Designing a minibinder against an Agrobacterium DUF6074 family protein

A glycine lies within a helix at this site on the target, a DUF6074 family protein from Agrobacterium. Having no side chain, it leaves an opening in a surface otherwise lined with hydrophobic and charged groups. All structures and binding outcomes described here are computational estimates, and none has been measured.

Target sequence: MNSPPSECEIIVFPPSRQIGKARRLAELMIPLQIKEERKRAASYYSRQRDRFDIQMIAAGYSLERRKAELGLFEETLAIEMGRFVVKLAKQKKAEKAKQDERERVQE

Starting binder, 89 residues: MSDEERRRKIEELIRGVERVLRRGSGREPEDVYEEIMSSRGPIRFTGSEPFEILEALSDAIKSEGSPEAKARFYRIAIRILERKLREIR

In silico complex, binder last:
Amino acid sequence: MNSPPSECEIIVFPPSRQIGKARRLAELMIPLQIKEERKRAASYYSRQRDRFDIQMIAAGYSLERRKAELGLFEETLAIEMGRFVVKLAKQKKAEKAKQDERERVQE
Amino acid sequence: MSDEERRRKIEELIRGVERVLRRGSGREPEDVYEEIMSSRGPIRFTGSEPFEILEALSDAIKSEGSPEAKARFYRIAIRILERKLREIR
């Protein structure tokens, strides 16, 4: 019923290399955290973590390897969340500068 | 990058942030964050460090850049940078 272990070289795109997934998750979580909906943000994270764990179990990853991959994904996620926070901060400043200039001209 | 070069670059980052903290003006927290977290920089942050820095940055931005929140971010950044410097030695 099981594949021979020595021939189980299933190449799964590991979570630690899925920067696009981390970026998309950051873009979901940060707005919710800003709105003080932290439980909803945590729920998005929990569901993604569970999906990764299911995928890695199916790919034959050991518990130790799964924990390492999830840890690296979390590091990547924090970095992508920071990049998004910076992007939003710069956008807010740009919008304020544009509004301030409009008000000055209208006077 | 050699350990010597890495050490020197981290020291430069620390001095830069200390200058911003001392003057109370200059570079914004998000600009300092981008420099420190640069993939081309001397530091790879691991474990809880990325979240620690992110939380401090978020607080500074949410407080509309209050001097107190900015100072807290800069001090946290310096503390973590000094820890990374110590790990080289």

Each candidate carries one replacement in the binder and is compared with the parent, the best design so far.

Candidate 1. Problem: What does Y33F, which removes a hydroxyl from the binder's second helix, do to binding? Solution: Predicted binding is much weaker. Tyr33 lies against the target's Gly82 and Val86, whereas phenylalanine keeps only Gly82. The binder's Met37 gains contact with target Ile79, and its Glu30 stops packing on target Lys90. These small shifts do not readily explain so large a loss.

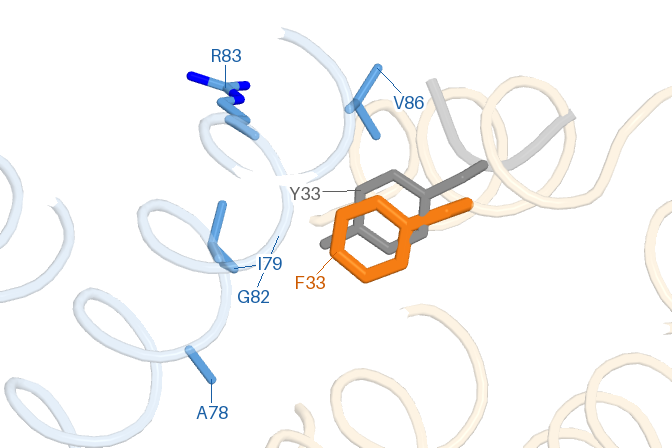
Y33F near target Gly82 and Val86, with the old side chain gray, the new one orange and target residues blue. The close-ups each come from a single predicted structure, whose polar contacts are dashed; a bond that most other predictions lack is treated as absent in the text.

Candidate 2. Problem: How does the binder's third helix respond to F51D, an acid in place of a ring? Solution: The modelled interface deteriorates. Phe51 rests on the target's Glu74 and Ala78, while aspartate only grazes Ala78. Lost packing and a negative charge near Glu74 are both plausible causes.

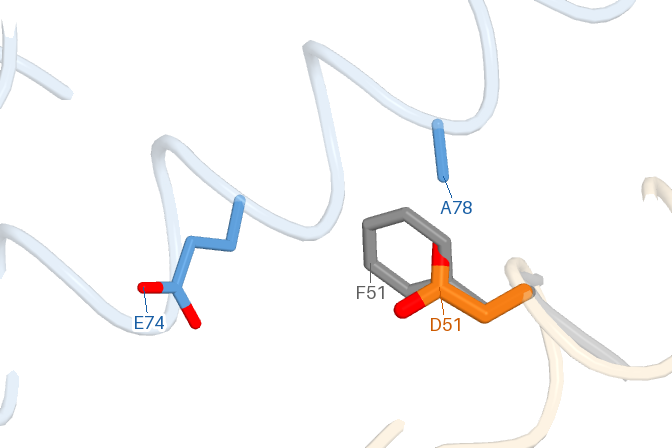
F51D with target Glu74 and Ala78.

Candidate 3. Problem: What follows from E64S, in the loop after the third helix? Solution: Predicted affinity is about the same. Serine gives up the salt bridge from Glu64 to target Lys92. The bridges from binder Glu28 to target Lys93 and from binder Asp31 to target Lys90 also disappear, suggesting that these particular pairs contribute little. The starting design remains the parent.

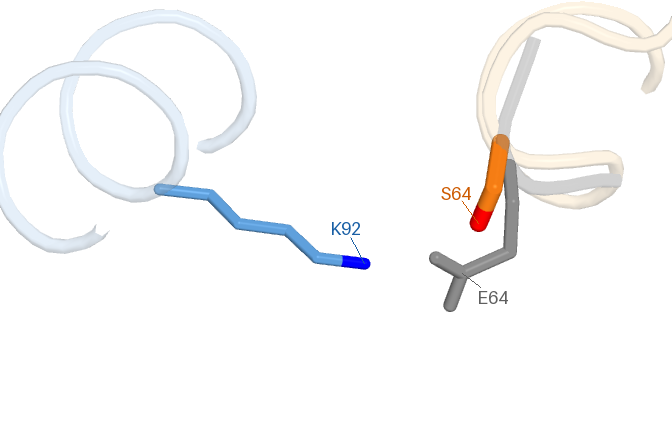
E64S with target Lys92.

Candidate 4. Problem: What happens when L54Y puts an aromatic side chain on the third helix? Solution: The modelled interface improves, and this candidate becomes the parent. Leu54 touches only the target's Met81. Tyrosine keeps that contact, reaches target Ile30 and forms a hydrogen bond with target Gln33, so it probably fills space that leucine leaves open. Nearby, the binder's Pro50 settles against target Glu75, while its Phe51 leaves target Glu74 and Ala78.

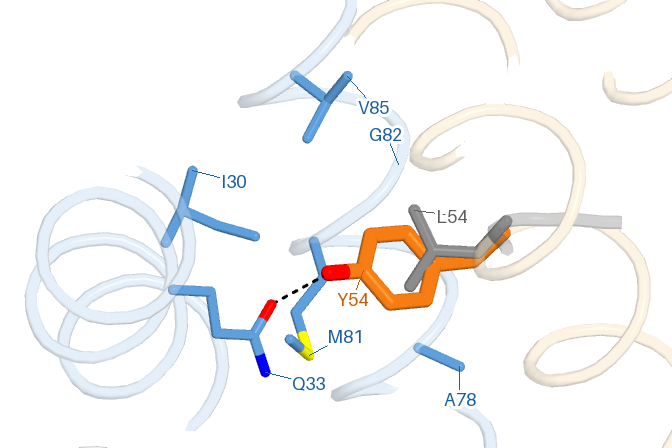
L54Y among target Ile30, Gln33 and Met81.

Candidate 5. Problem: What is the effect of E30R, a charge reversal on the second helix? Solution: It is predicted to weaken binding greatly. In the parent, Glu30 packs against the target's Val86 and Lys90 and forms a salt bridge with its Lys93. The arginine variant cannot be placed reliably on the target, so its contacts are unknown. Repulsion from the lysines is a reasonable inference.

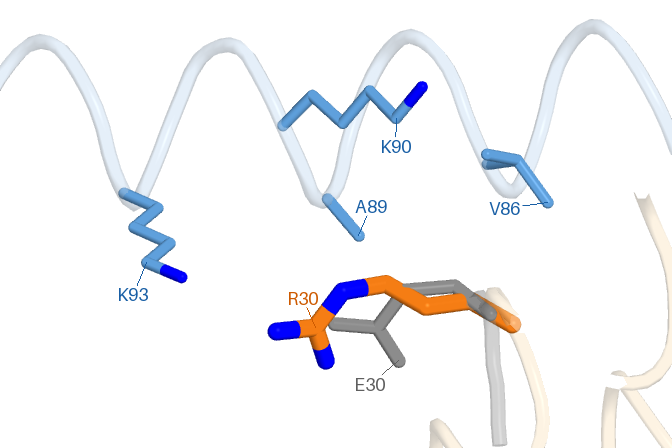
E30R with target Val86, Lys90 and Lys93.

Candidate 6. Problem: How does T46H, in the loop before the third helix, fare? Solution: The modelled interface is essentially unchanged. Threonine and histidine both merely brush the target's Glu75, so the larger side chain finds no new partner.

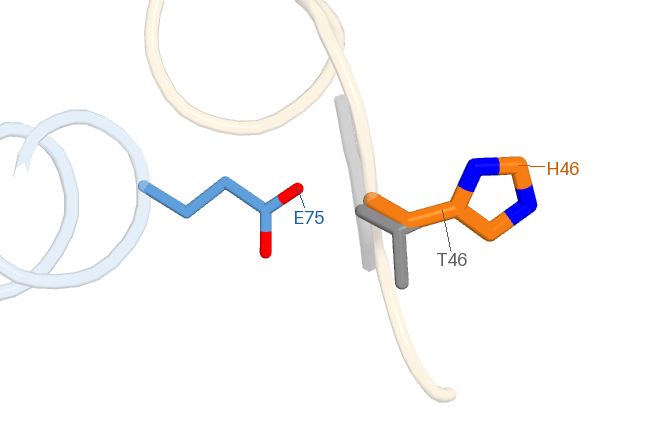
T46H near target Glu75.

Candidate 7. Problem: What comes of shortening an acid on the second helix with E34D? Solution: Predicted binding holds steady. Glu34 packs on the target's Val86 and pairs with its Lys90. Aspartate, one methylene shorter, loses the packing but preserves the salt bridge, which suggests that the Val86 contact is dispensable at this position.

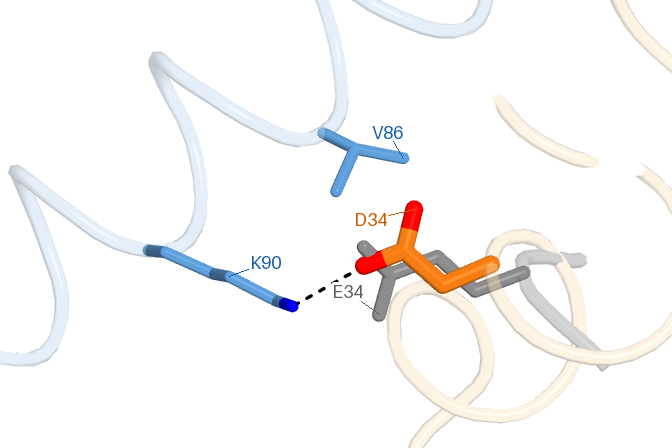
E34D with target Val86 and Lys90.

Candidate 8. Problem: How does S58F, a large side chain for a small one on the third helix, affect the complex? Solution: Predicted affinity increases, and the new parent carries both L54Y and S58F. Ser58 has no lasting contact with the target, whereas phenylalanine packs against target Gln33 and Ile34. Covering this unused surface likely accounts for the gain. Two side effects may also help: binder Tyr54 now touches target Gly82, and binder Lys62 no longer sits near the similarly charged target Arg38.

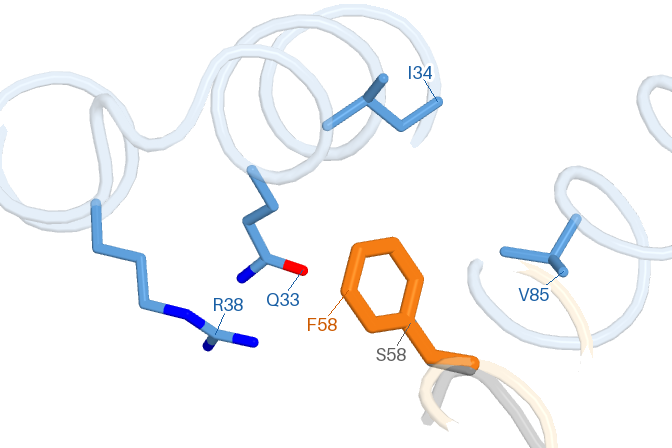
S58F with target Gln33, Ile34, Arg38 and Val85.

Candidate 9. Problem: What does Y54F do to this parent? Solution: Predicted affinity barely moves, so Tyr54 stays. Phenylalanine loses the hydrogen bond to target Gln33 but still packs on target Ile30, Met81 and Gly82. The binder's Phe58 also picks up target Ile30 and Val85. The ring at position 54 therefore seems to matter more than its hydroxyl.

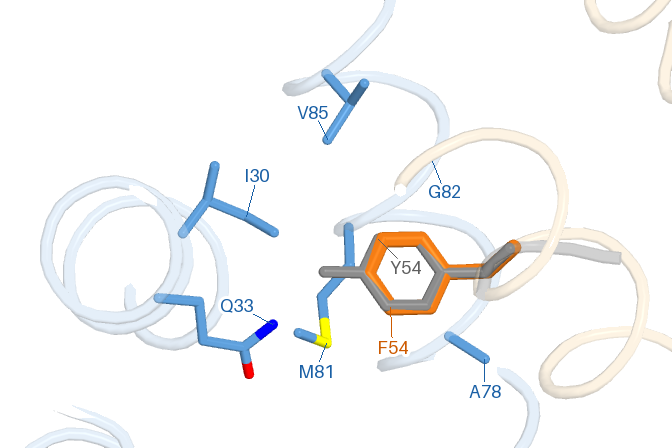
Y54F among target Ile30, Gln33, Met81 and Gly82.

Candidate 10. Problem: How does the second helix take E34I, a branched hydrophobic residue in place of an acid? Solution: The replacement is computed to be highly unfavorable, and no trustworthy binding arrangement emerges. Isoleucine might seem a good partner for the target's Val86, but it cannot reproduce the salt bridge from Glu34 to target Lys90. Since aspartate is tolerated here, the missing negative charge is the likeliest cause, although shape could contribute.

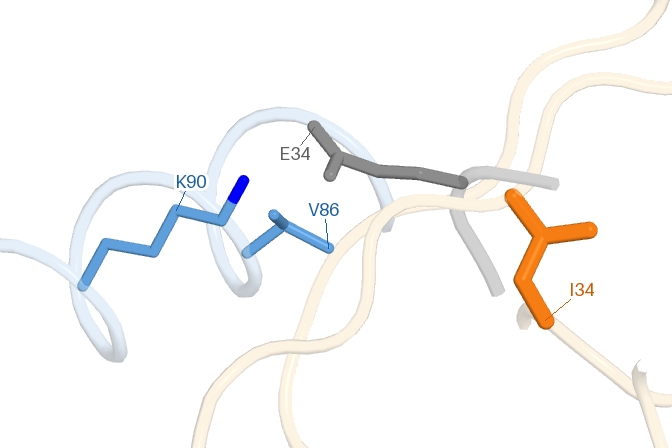
E34I, laid onto the parent's pose, with target Val86 and Lys90.

Candidate 11. Problem: What does lengthening an acid on the second helix with D31E achieve? Solution: Predicted binding is about as strong as before. In this parent, Asp31 only skims the target's Lys90, and glutamate makes no consistent contact. Extra reach alone does not secure a salt bridge.

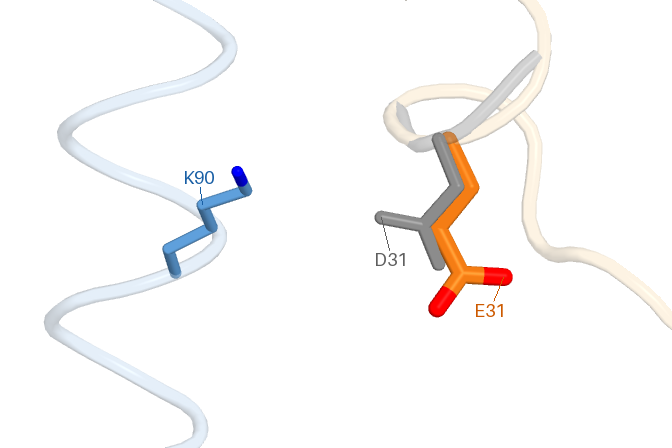
D31E near target Lys90.

Candidate 12. Problem: How does the loop replacement T46H behave now that the parent has Phe58? Solution: It is computed to be neutral. Histidine, like threonine, has only glancing contact with target Glu75. A salt bridge from binder Glu64 to target Lys92 reappears without evident benefit, consistent with candidate 3.

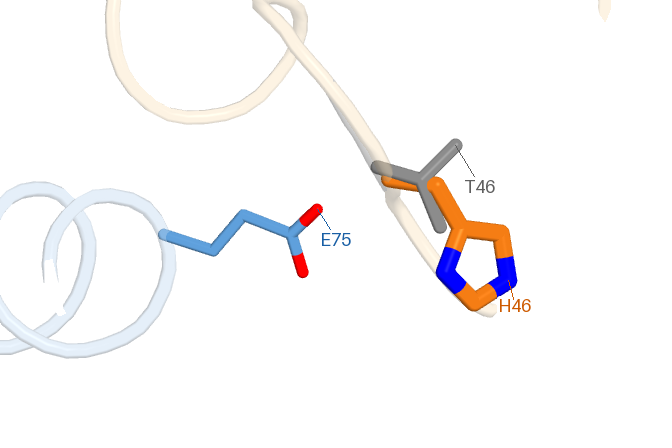
T46H beside target Glu75.

Candidate 13. Problem: What results from F45V, which removes a ring from the same loop? Solution: The modelled interface is neither better nor worse. Phe45 hardly reaches target Glu75, and valine has no regular target contact, so there is apparently little to lose. Shifts elsewhere, including binder Met37 meeting target Ile79 and binder Tyr54 leaving target Gly82, have no clear net effect.

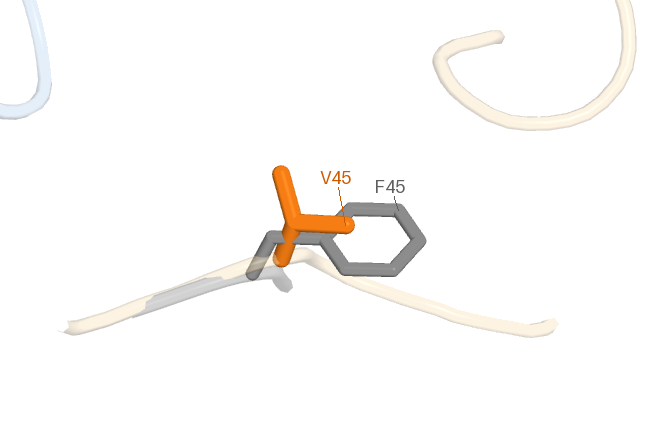
F45V, with no target residue close enough to be drawn.

Candidate 14. Problem: What is the consequence of Y54N, a small polar residue on the third helix? Solution: Predicted affinity decreases sharply. Asparagine forms a hydrogen bond to the backbone of target Ala78 but gives up tyrosine's packing on target Ile30, Met81 and Gly82, along with its bond to Gln33. The binder's Pro50 and Ile61 also lose contacts, while its Phe51 returns to target Glu74 and Ala78. Taken with leucine and phenylalanine at this position, the result suggests a need for hydrophobic bulk that a new hydrogen bond cannot make up for.

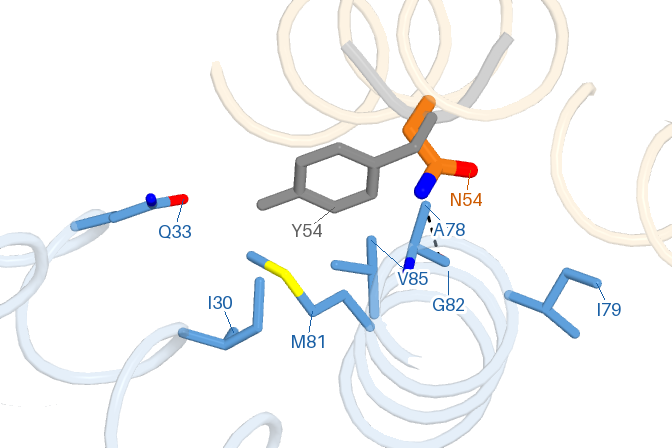
Y54N among target Ile30, Ala78, Met81 and Gly82.

Candidate 15. Problem: What does Y33F do on the second helix of a parent with Tyr54 and Phe58? Solution: Predicted binding is essentially unaltered, in contrast to candidate 1. Phenylalanine now keeps both of tyrosine's target partners, Gly82 and Val86, and adds Arg83. The hydroxyl is thus not always needed. Perhaps the added packing on the third helix steadies the complex, though the contacts do not establish this. Tyr33 is retained.

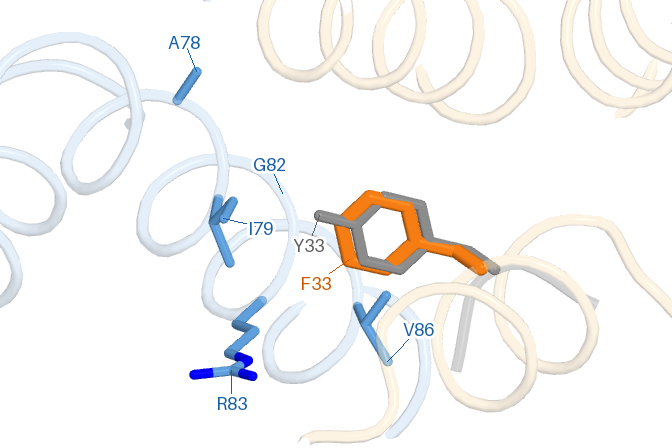
Y33F with target Gly82, Arg83 and Val86.

Candidate 16. Problem: What does the charge reversal E55R do on the third helix? Solution: Predicted affinity stays level. The salt bridge from Glu55 to target Arg38 disappears, and arginine finds no stable partner, while binder Phe58 gains contact with target Ile30. A long, flexible side chain can probably turn away from the like charge here.

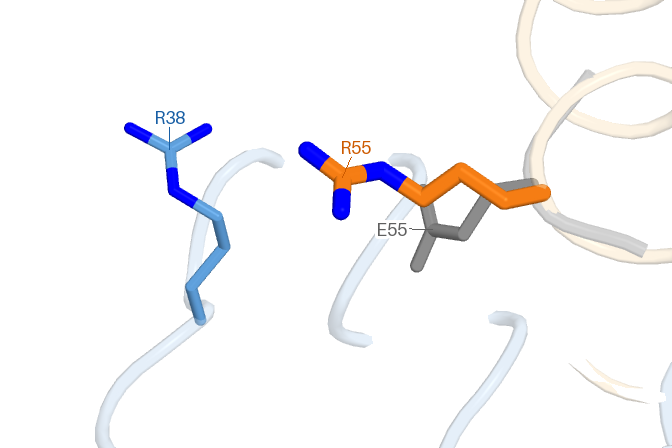
E55R near target Arg38.

Candidate 17. Problem: And what of E55Q, an uncharged amide at that position? Solution: The modelled interface shows no real change. Glutamine also loses the link to target Arg38, while binder Phe58 touches target Ile30 and binder Glu64 pairs with target Lys92. Both replacements of Glu55 suggest that its salt bridge is optional.

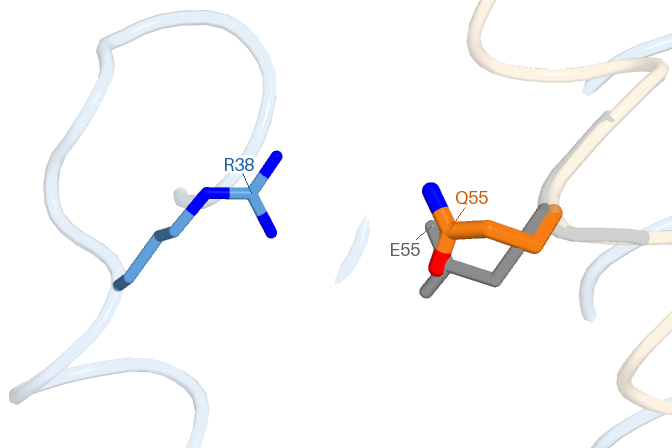
E55Q near target Arg38.

The best design overall is candidate 8, which carries L54Y and S58F. Its predicted binding is much stronger than that of the starting design, and its interface is modelled with confidence.

Final binder: MSDEERRRKIEELIRGVERVLRRGSGREPEDVYEEIMSSRGPIRFTGSEPFEIYEALFDAIKSEGSPEAKARFYRIAIRILERKLREIR

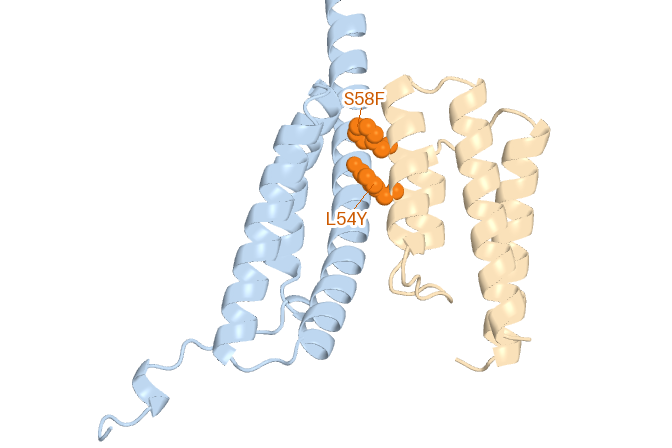
The final complex, with the target pale blue, the binder pale orange and the side chains changed by L54Y and S58F as orange spheres.

Against this target, the predictions favor aromatic packing from the binder's third helix. Position 54 does best with tyrosine or phenylalanine against target Ile30, Met81 and Gly82, and position 58 with phenylalanine against target Gln33 and Ile34. Binder Pro50, Leu57 and Ile61 extend this contact surface, though they are untested.

On the second helix, the predictions favor glutamate at position 30, facing target Lys93, and either acid at position 34, facing target Lys90. Position 33 holds a ring over target Gly82 and Val86, with tyrosine the safer choice because phenylalanine is tolerated in only one of the two parents tried. Binder positions 31, 45, 46, 55 and 64 accept the replacements tested without predicted gain. The choices to avoid are arginine at 30, isoleucine at 34, aspartate at 51 and a small polar residue such as asparagine at 54.